User: The target is a PqqD family protein from Bacillota: MKKYKKCLGASLFKHEADFVIIKGREVFKINEVGARIFELCNSNHDEEDIIAKLSNFYNTTDTSIESEIKAFIHELEKLNVIRKVG
The starting nanobody, numbered sequentially like the target: QVQLVESGGGSVQAGGSLRLSCAASGSISSIYTMGWFRQAPGKEREGVAALSTTSGTTYYADSVKGRFTVSLDNAKNTVYLQMNSLKPEDTALYYCAAAEHLVFSPFEESEFDYWGQGTQVTVSA

Structure prediction before any mutation:
């Protein structure tokens, strides 16, 4: 499966509990889970890898989290802050 | 502050249709997600549909997929819920909700910062 990386110019900023992705003039507020997904988009992980890592981190086998992760990755892709590579 | 006002509720027979509206006002430029929740008598409030205001991505609970459509009119700052093929099980108080971030769990109440007062939908057999 193709892996994900952050798009050129897209960066995560963290101040205390607040997380934002900034790309050019665009600002996208996200929560901690979203920030973890964005951080994993570093050319080393495909969708299945991201799902596995988050499921392990949160110690859950709940299949609803799988669908939520897939949807969020798609949202980030649609917003052009991450993209597929390879 | 964001204020949400729902409208369009009412009574309809099974198989009928209704369109709910949620007008948003106030600091609405900070709203990244709009959602619809419902609470039937004696039950917990549950997510029904949601929409990202930035990408247009929509989300639906399995129980309403293919029957309900969420949409946004940016010019009017109004989100709609078109409800078709209504069933008695859809009877509930319907709430509009808004979040100041891209939501991870679009049907989790704790992700939403602002709530309307609700509009009643009653579907008779």
């Amino acid at each position: 499966m193709k892996k994900y990386k952050k798009c050129l110019g897209a960066s995560l900023f963290k101040h205390e509990a607040d997380f934002v992705i900034i790309k050019g003039r665009e600002v996208f507020k996200i929560n901690e889970v979203g920030a973890r997904i964005f951080e994993l988009c570093n050319s080393n992980h495909d969708e299945e890898d991201i799902i596995a890592k988050l499921s392990n981190f949160y110690n859950t086998t709940d299949t609803s989290i799988e669908s939520e992760i897939k949807a969020f990755i798609h949202e980030l892709e649609k917003l052009n802050v991450i993209r597929k590579v390879g | 502050q964001v204020q949400l006002v729902e409208s369009g509720g009412g009574s309809v027979q099974a198989g009928g249709s209704l369109r709910l509206s949620c007008a948003a006002s106030g600091s609405i430029s900070s709203i990244y997600t709009m959602g619809w929740f419902r609470q039937a008598p004696g039950k917990e409030r549950e997510g029904v549909a949601a929409l990202s205001t930035t990408s247009g991505t929509t989300y639906y609970a399995d129980s309403v997929k293919g029957r309900f459509t969420v949409s946004l009119d940016n010019a009017k700052n109004t989100v709609y819920l078109q409800m078709n093929s209504l069933k008695p099980e859809d009877t509930a108080l319907y709430y509009c909700a808004a979040a100041e971030h891209l939501v991870f769990s679009p049907f989790e109440e704790s992700e939403f910062d602002y709530w309307g007062q609700g509009t009643q939908v009653t579907v008779s057999a």

Reply: Every structure and binding outcome here is computed rather than measured.

User: Does S55T leave binding intact?

Reply: Yes, predicted binding is essentially untouched. In the binder's CDR2, threonine keeps serine's hydrogen bond to target Glu75 and adds packing there, but loses a backbone hydrogen bond to target Lys78. The starting design remains the baseline.

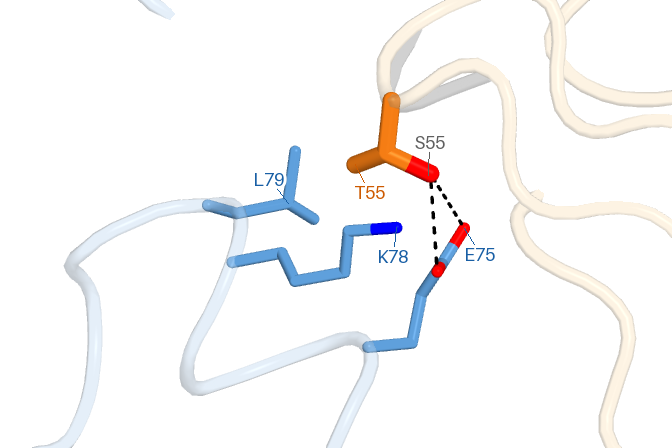
S55T (old side chain gray, new orange) with target Glu75, Lys78 and Leu79 (blue). Each close-up shows one of several predicted models, with close polar atoms joined by dashes; the description keeps to bonds found in a majority of the models.

User: Where does T57Q stand relative to the baseline?

Reply: Level in predicted binding, so it is not kept. This CDR2 position trades its hydrogen bond to target Glu75 for one to the target's Ala71 backbone. Binder Tyr59 now bonds to Glu75, which may compensate.

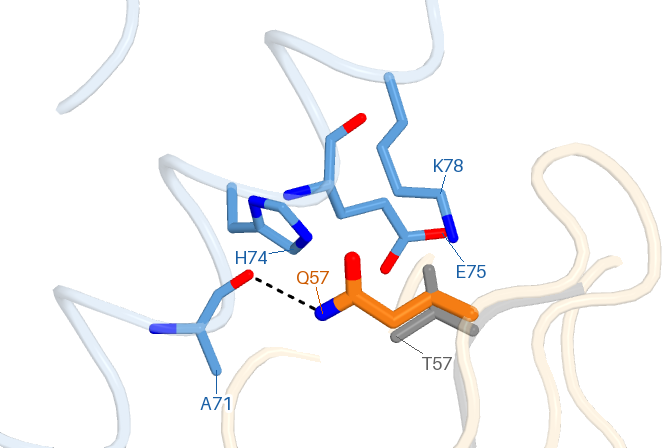
T57Q with target Ala71, His74, Glu75 and Lys78.

User: Does Y32R+S105L bind less or more avidly than the baseline?

Reply: Far less avidly, as modelled. In CDR1, Tyr32 hydrogen-bonds to the target's Val27 backbone and lies against that strand, whereas arginine only grazes Val27. In CDR3, Leu105 touches target Glu68 but lacks serine's hydrogen bond to it. This round cannot separate the two losses.

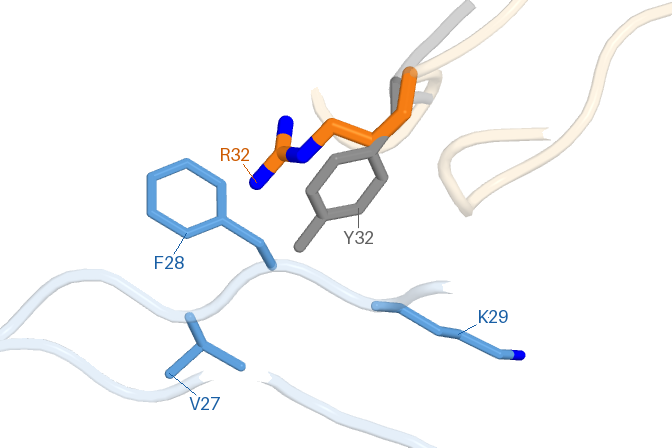
Y32R with target Val27, Phe28 and Lys29.

User: Does E111G weaken binding?

Reply: Yes, the predicted loss is large. Glu111 in CDR3 hydrogen-bonds to target Asn31, and with glycine no reliable binding arrangement emerges. Losing that bond or loosening the loop could be responsible.

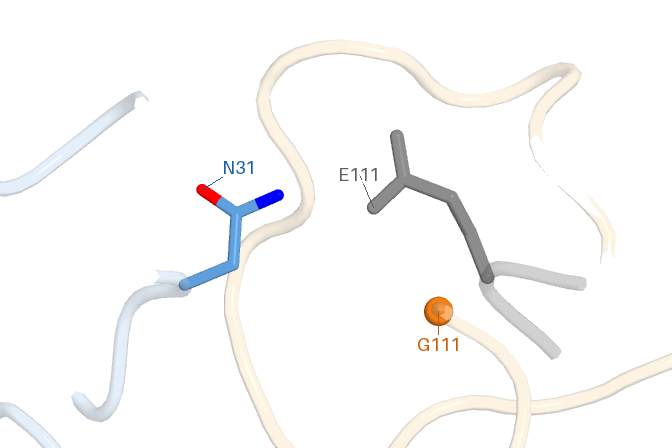
E111G with target Asn31.

User: Suppose I introduce V103I. What happens to binding?

Reply: Predicted binding falls sharply. Both side chains at this CDR3 position only skim the target. Elsewhere, binder Tyr32 loses packing against target Val27 and Lys29, and binder Asp62 nears the like-charged target Asp62. The local contacts do not explain so large a drop.

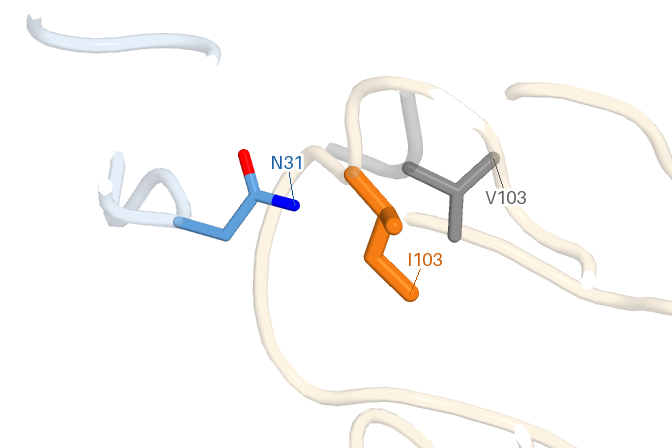
V103I with target Asn31.

User: Does T57E leave binding intact?

Reply: No, it impairs predicted binding. Binder Glu57 gains a salt bridge to target Lys78 and a hydrogen bond to target His74, but gives up the bond to target Glu75. Since neutral glutamine is tolerated here, a negative charge near Glu75 may be the cost.

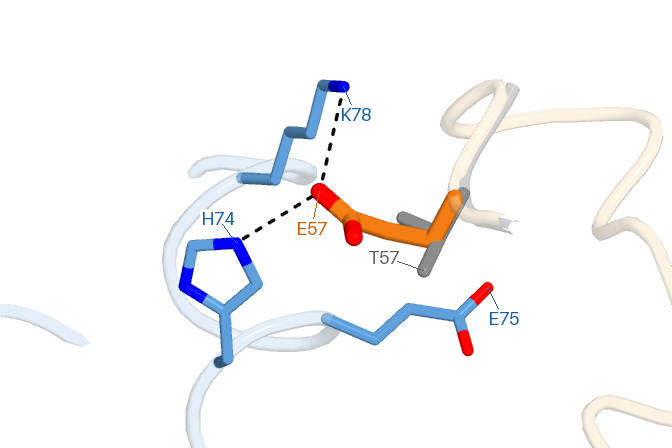
T57E with target His74, Glu75 and Lys78.

User: Where does Y32E stand against the baseline?

Reply: Far behind in the predictions. The model cannot place this binder with confidence. Glutamate is probably a poor substitute for the tyrosine ring lying against target Val27, Phe28 and Lys29, despite that lysine's opposite charge.

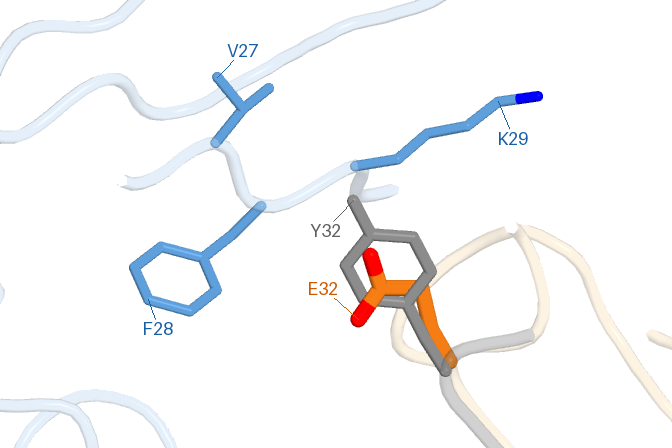
Y32E with target Val27, Phe28 and Lys29.

User: Does Y32R+H101Q bind less or more avidly?

Reply: More avidly, by prediction, and it becomes the baseline. Binder Arg32 here keeps the hydrogen bond to the target's Val27 backbone and rests against target Phe28. Gln101 in CDR3 touches target Lys29, as histidine does. Binder Thr54 and Thr57 gain contacts with target Leu79 and Lys78, respectively. Neither change can be credited alone.

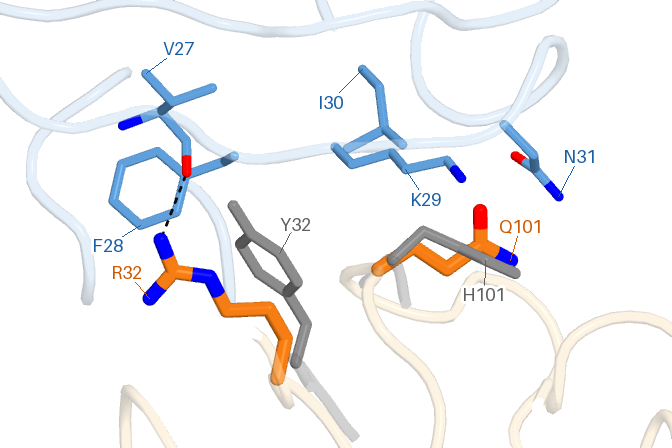
Y32R+H101Q with target Val27 through Asn31.

User: Does R32Y+S105Y weaken binding?

Reply: Yes, severely, as computed. Restored binder Tyr32 still bonds to the target's Val27 backbone, while binder Tyr105 leans on target Glu68 without serine's hydrogen bond. Position 105 is the likelier cause, as both unfavorable pairs replace that serine, though neither isolates it.

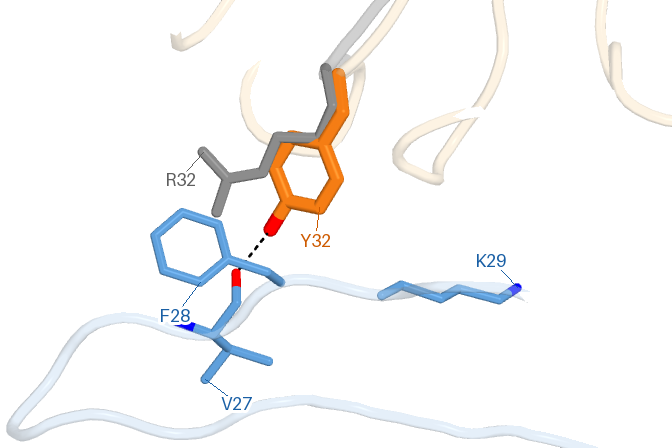
R32Y with target Val27, Phe28 and Lys29.

User: What happens to binding with S105T?

Reply: It is predicted to decrease greatly, and no dependable pose appears. Threonine keeps a hydroxyl, so its extra methyl group may disturb the geometry that lets serine bond to target Glu68.

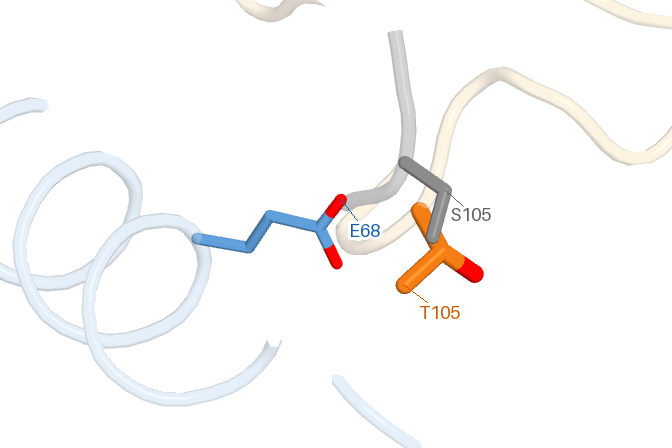
S105T with target Glu68.

User: Does T54G leave binding intact?

Reply: Yes, modelled binding is about the same, and the baseline stays. Glycine in CDR2 gives up most of threonine's contact with target Leu79, and binder Ser55 loses its backbone bond to target Lys78. Neither contact appears essential.

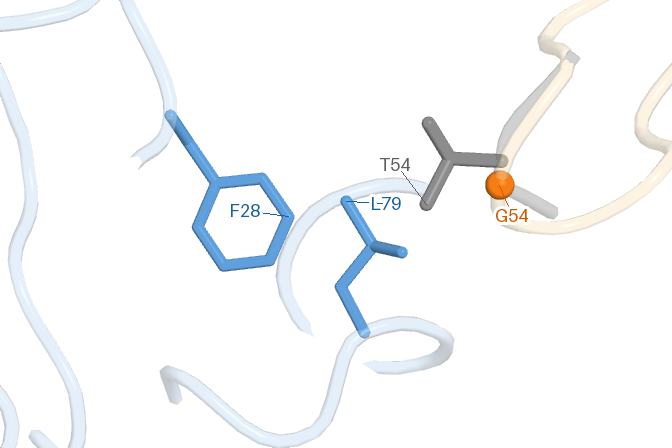
T54G with target Phe28 and Leu79.

User: Where does S55T stand against the current baseline?

Reply: Ahead in predicted binding, so it is carried forward. Binder Thr55 keeps the hydrogen bond to target Glu75 and trades the backbone bond to target Lys78 for added packing against target Glu75 and Leu79. Ser55 touches Leu79 in the starting design but not after Y32R+H101Q, which may explain why the methyl group helps only now.

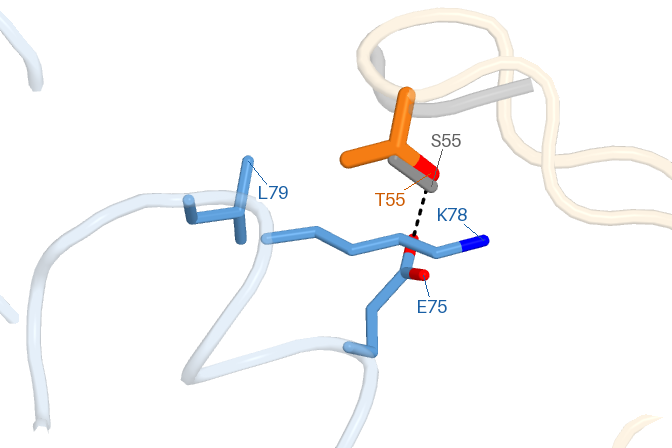
S55T with target Glu75, Lys78 and Leu79.

User: Does P106L bind less or more avidly?

Reply: Far less avidly, in the model. Neither residue at this CDR3 position makes much contact, but binder Thr57 loses its bond to target Glu75, and binder Phe104 loses contact with target Ile65. Proline's rigidity may hold the loop in shape.

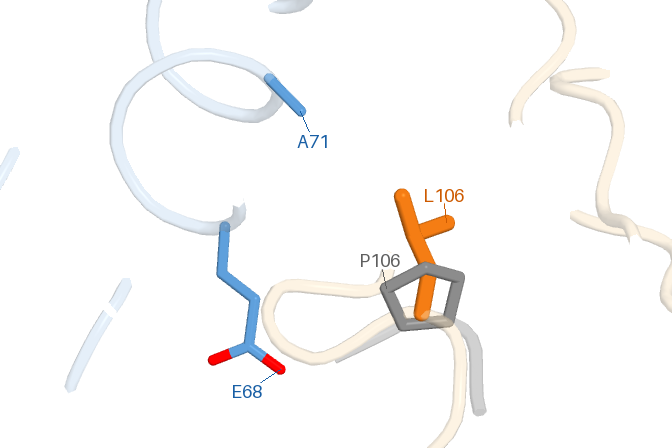
P106L with target Glu68 and Ala71.

User: Does V103P weaken binding?

Reply: No, it strengthens predicted binding and joins the baseline. Valine only brushes target Phe72, whereas proline sits against target Glu75. Neighboring binder Phe104 gains contact with target Asn31 and loses target Ile69. Given the isoleucine result, loop shape plausibly matters more than hydrophobic bulk.

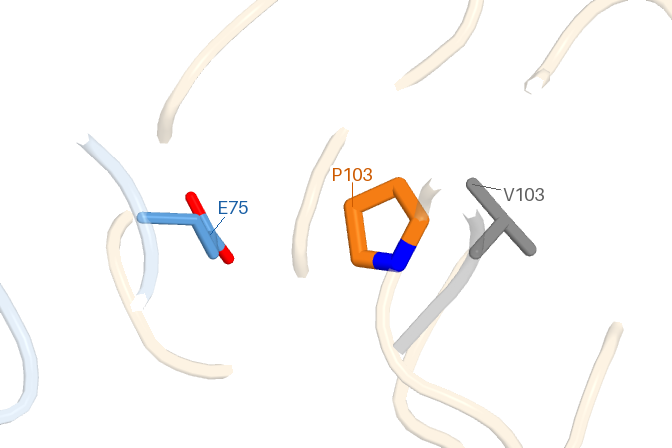
V103P with target Glu75.

User: Suppose I introduce P103R. What happens to binding?

Reply: Expected binding drops steeply, with no trustworthy pose. Arginine could in principle pair with target Glu75, but a long, flexible side chain probably cannot replace proline's compact fit and backbone constraint.

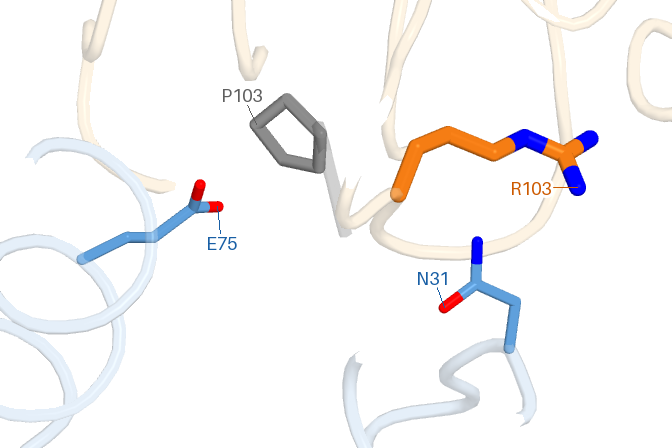
P103R with target Asn31 and Glu75.

User: Does S105V leave binding intact?

Reply: No, it greatly impairs predicted binding. Binder Val105 loses the hydrogen bond to target Glu68, gains a backbone bond to target Asn31, and settles against target Val33, Ile65, Glu68 and Ile69. Meanwhile, binder Phe104 loses target Val33, Ile37 and Ile65, suggesting that valine displaces the ring from its hydrophobic site.

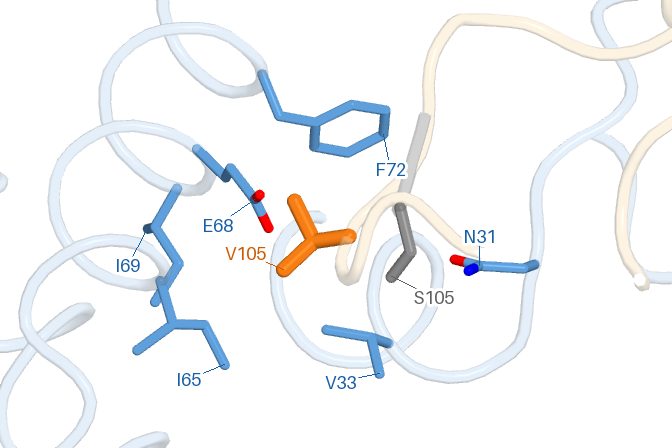
S105V, with the old binder overlaid on the new pose, beside target Asn31, Val33, Ile65, Glu68, Ile69 and Phe72.

User: Which design is best overall?

Reply: Y32R+S55T+H101Q+V103P, which has a confidently modelled interface and is predicted to bind far better than the start: QVQLVESGGGSVQAGGSLRLSCAASGSISSIRTMGWFRQAPGKEREGVAALSTTTGTTYYADSVKGRFTVSLDNAKNTVYLQMNSLKPEDTALYYCAAAEQLPFSPFEESEFDYWGQGTQVTVSA

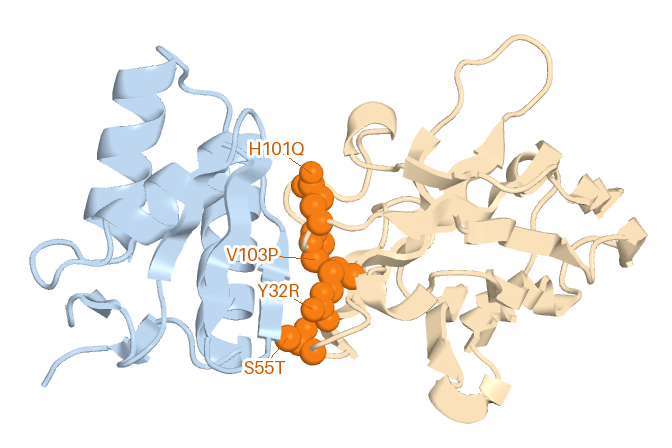
The final complex, with the target pale blue, the binder pale orange and the changed side chains as orange spheres.

User: What does this target want from a binder?

Reply: The predictions favor a hydrophobic, precisely shaped CDR3. Binder Leu102 pairs backbones with target Lys29 and contacts target Phe28, Ile30 and Leu79, while binder Phe104 sits among target Val33, Ile37, Ile65 and Phe72. Neither is varied, so their importance is inferred from contacts. Around them, the favored binder residues are prolines at 103 and 106 and a small serine at 105 that bonds to target Glu68.

In CDR2, the predictions favor small hydroxyl side chains at 52, 55 and 57 around target Glu75. In CDR1, position 32 suits tyrosine or, alongside Gln101, arginine, both able to reach the target's Val27 backbone.

They disfavor glutamate at binder positions 32 and 57, larger side chains at 105, isoleucine or arginine at 103, leucine at 106 and glycine at 111.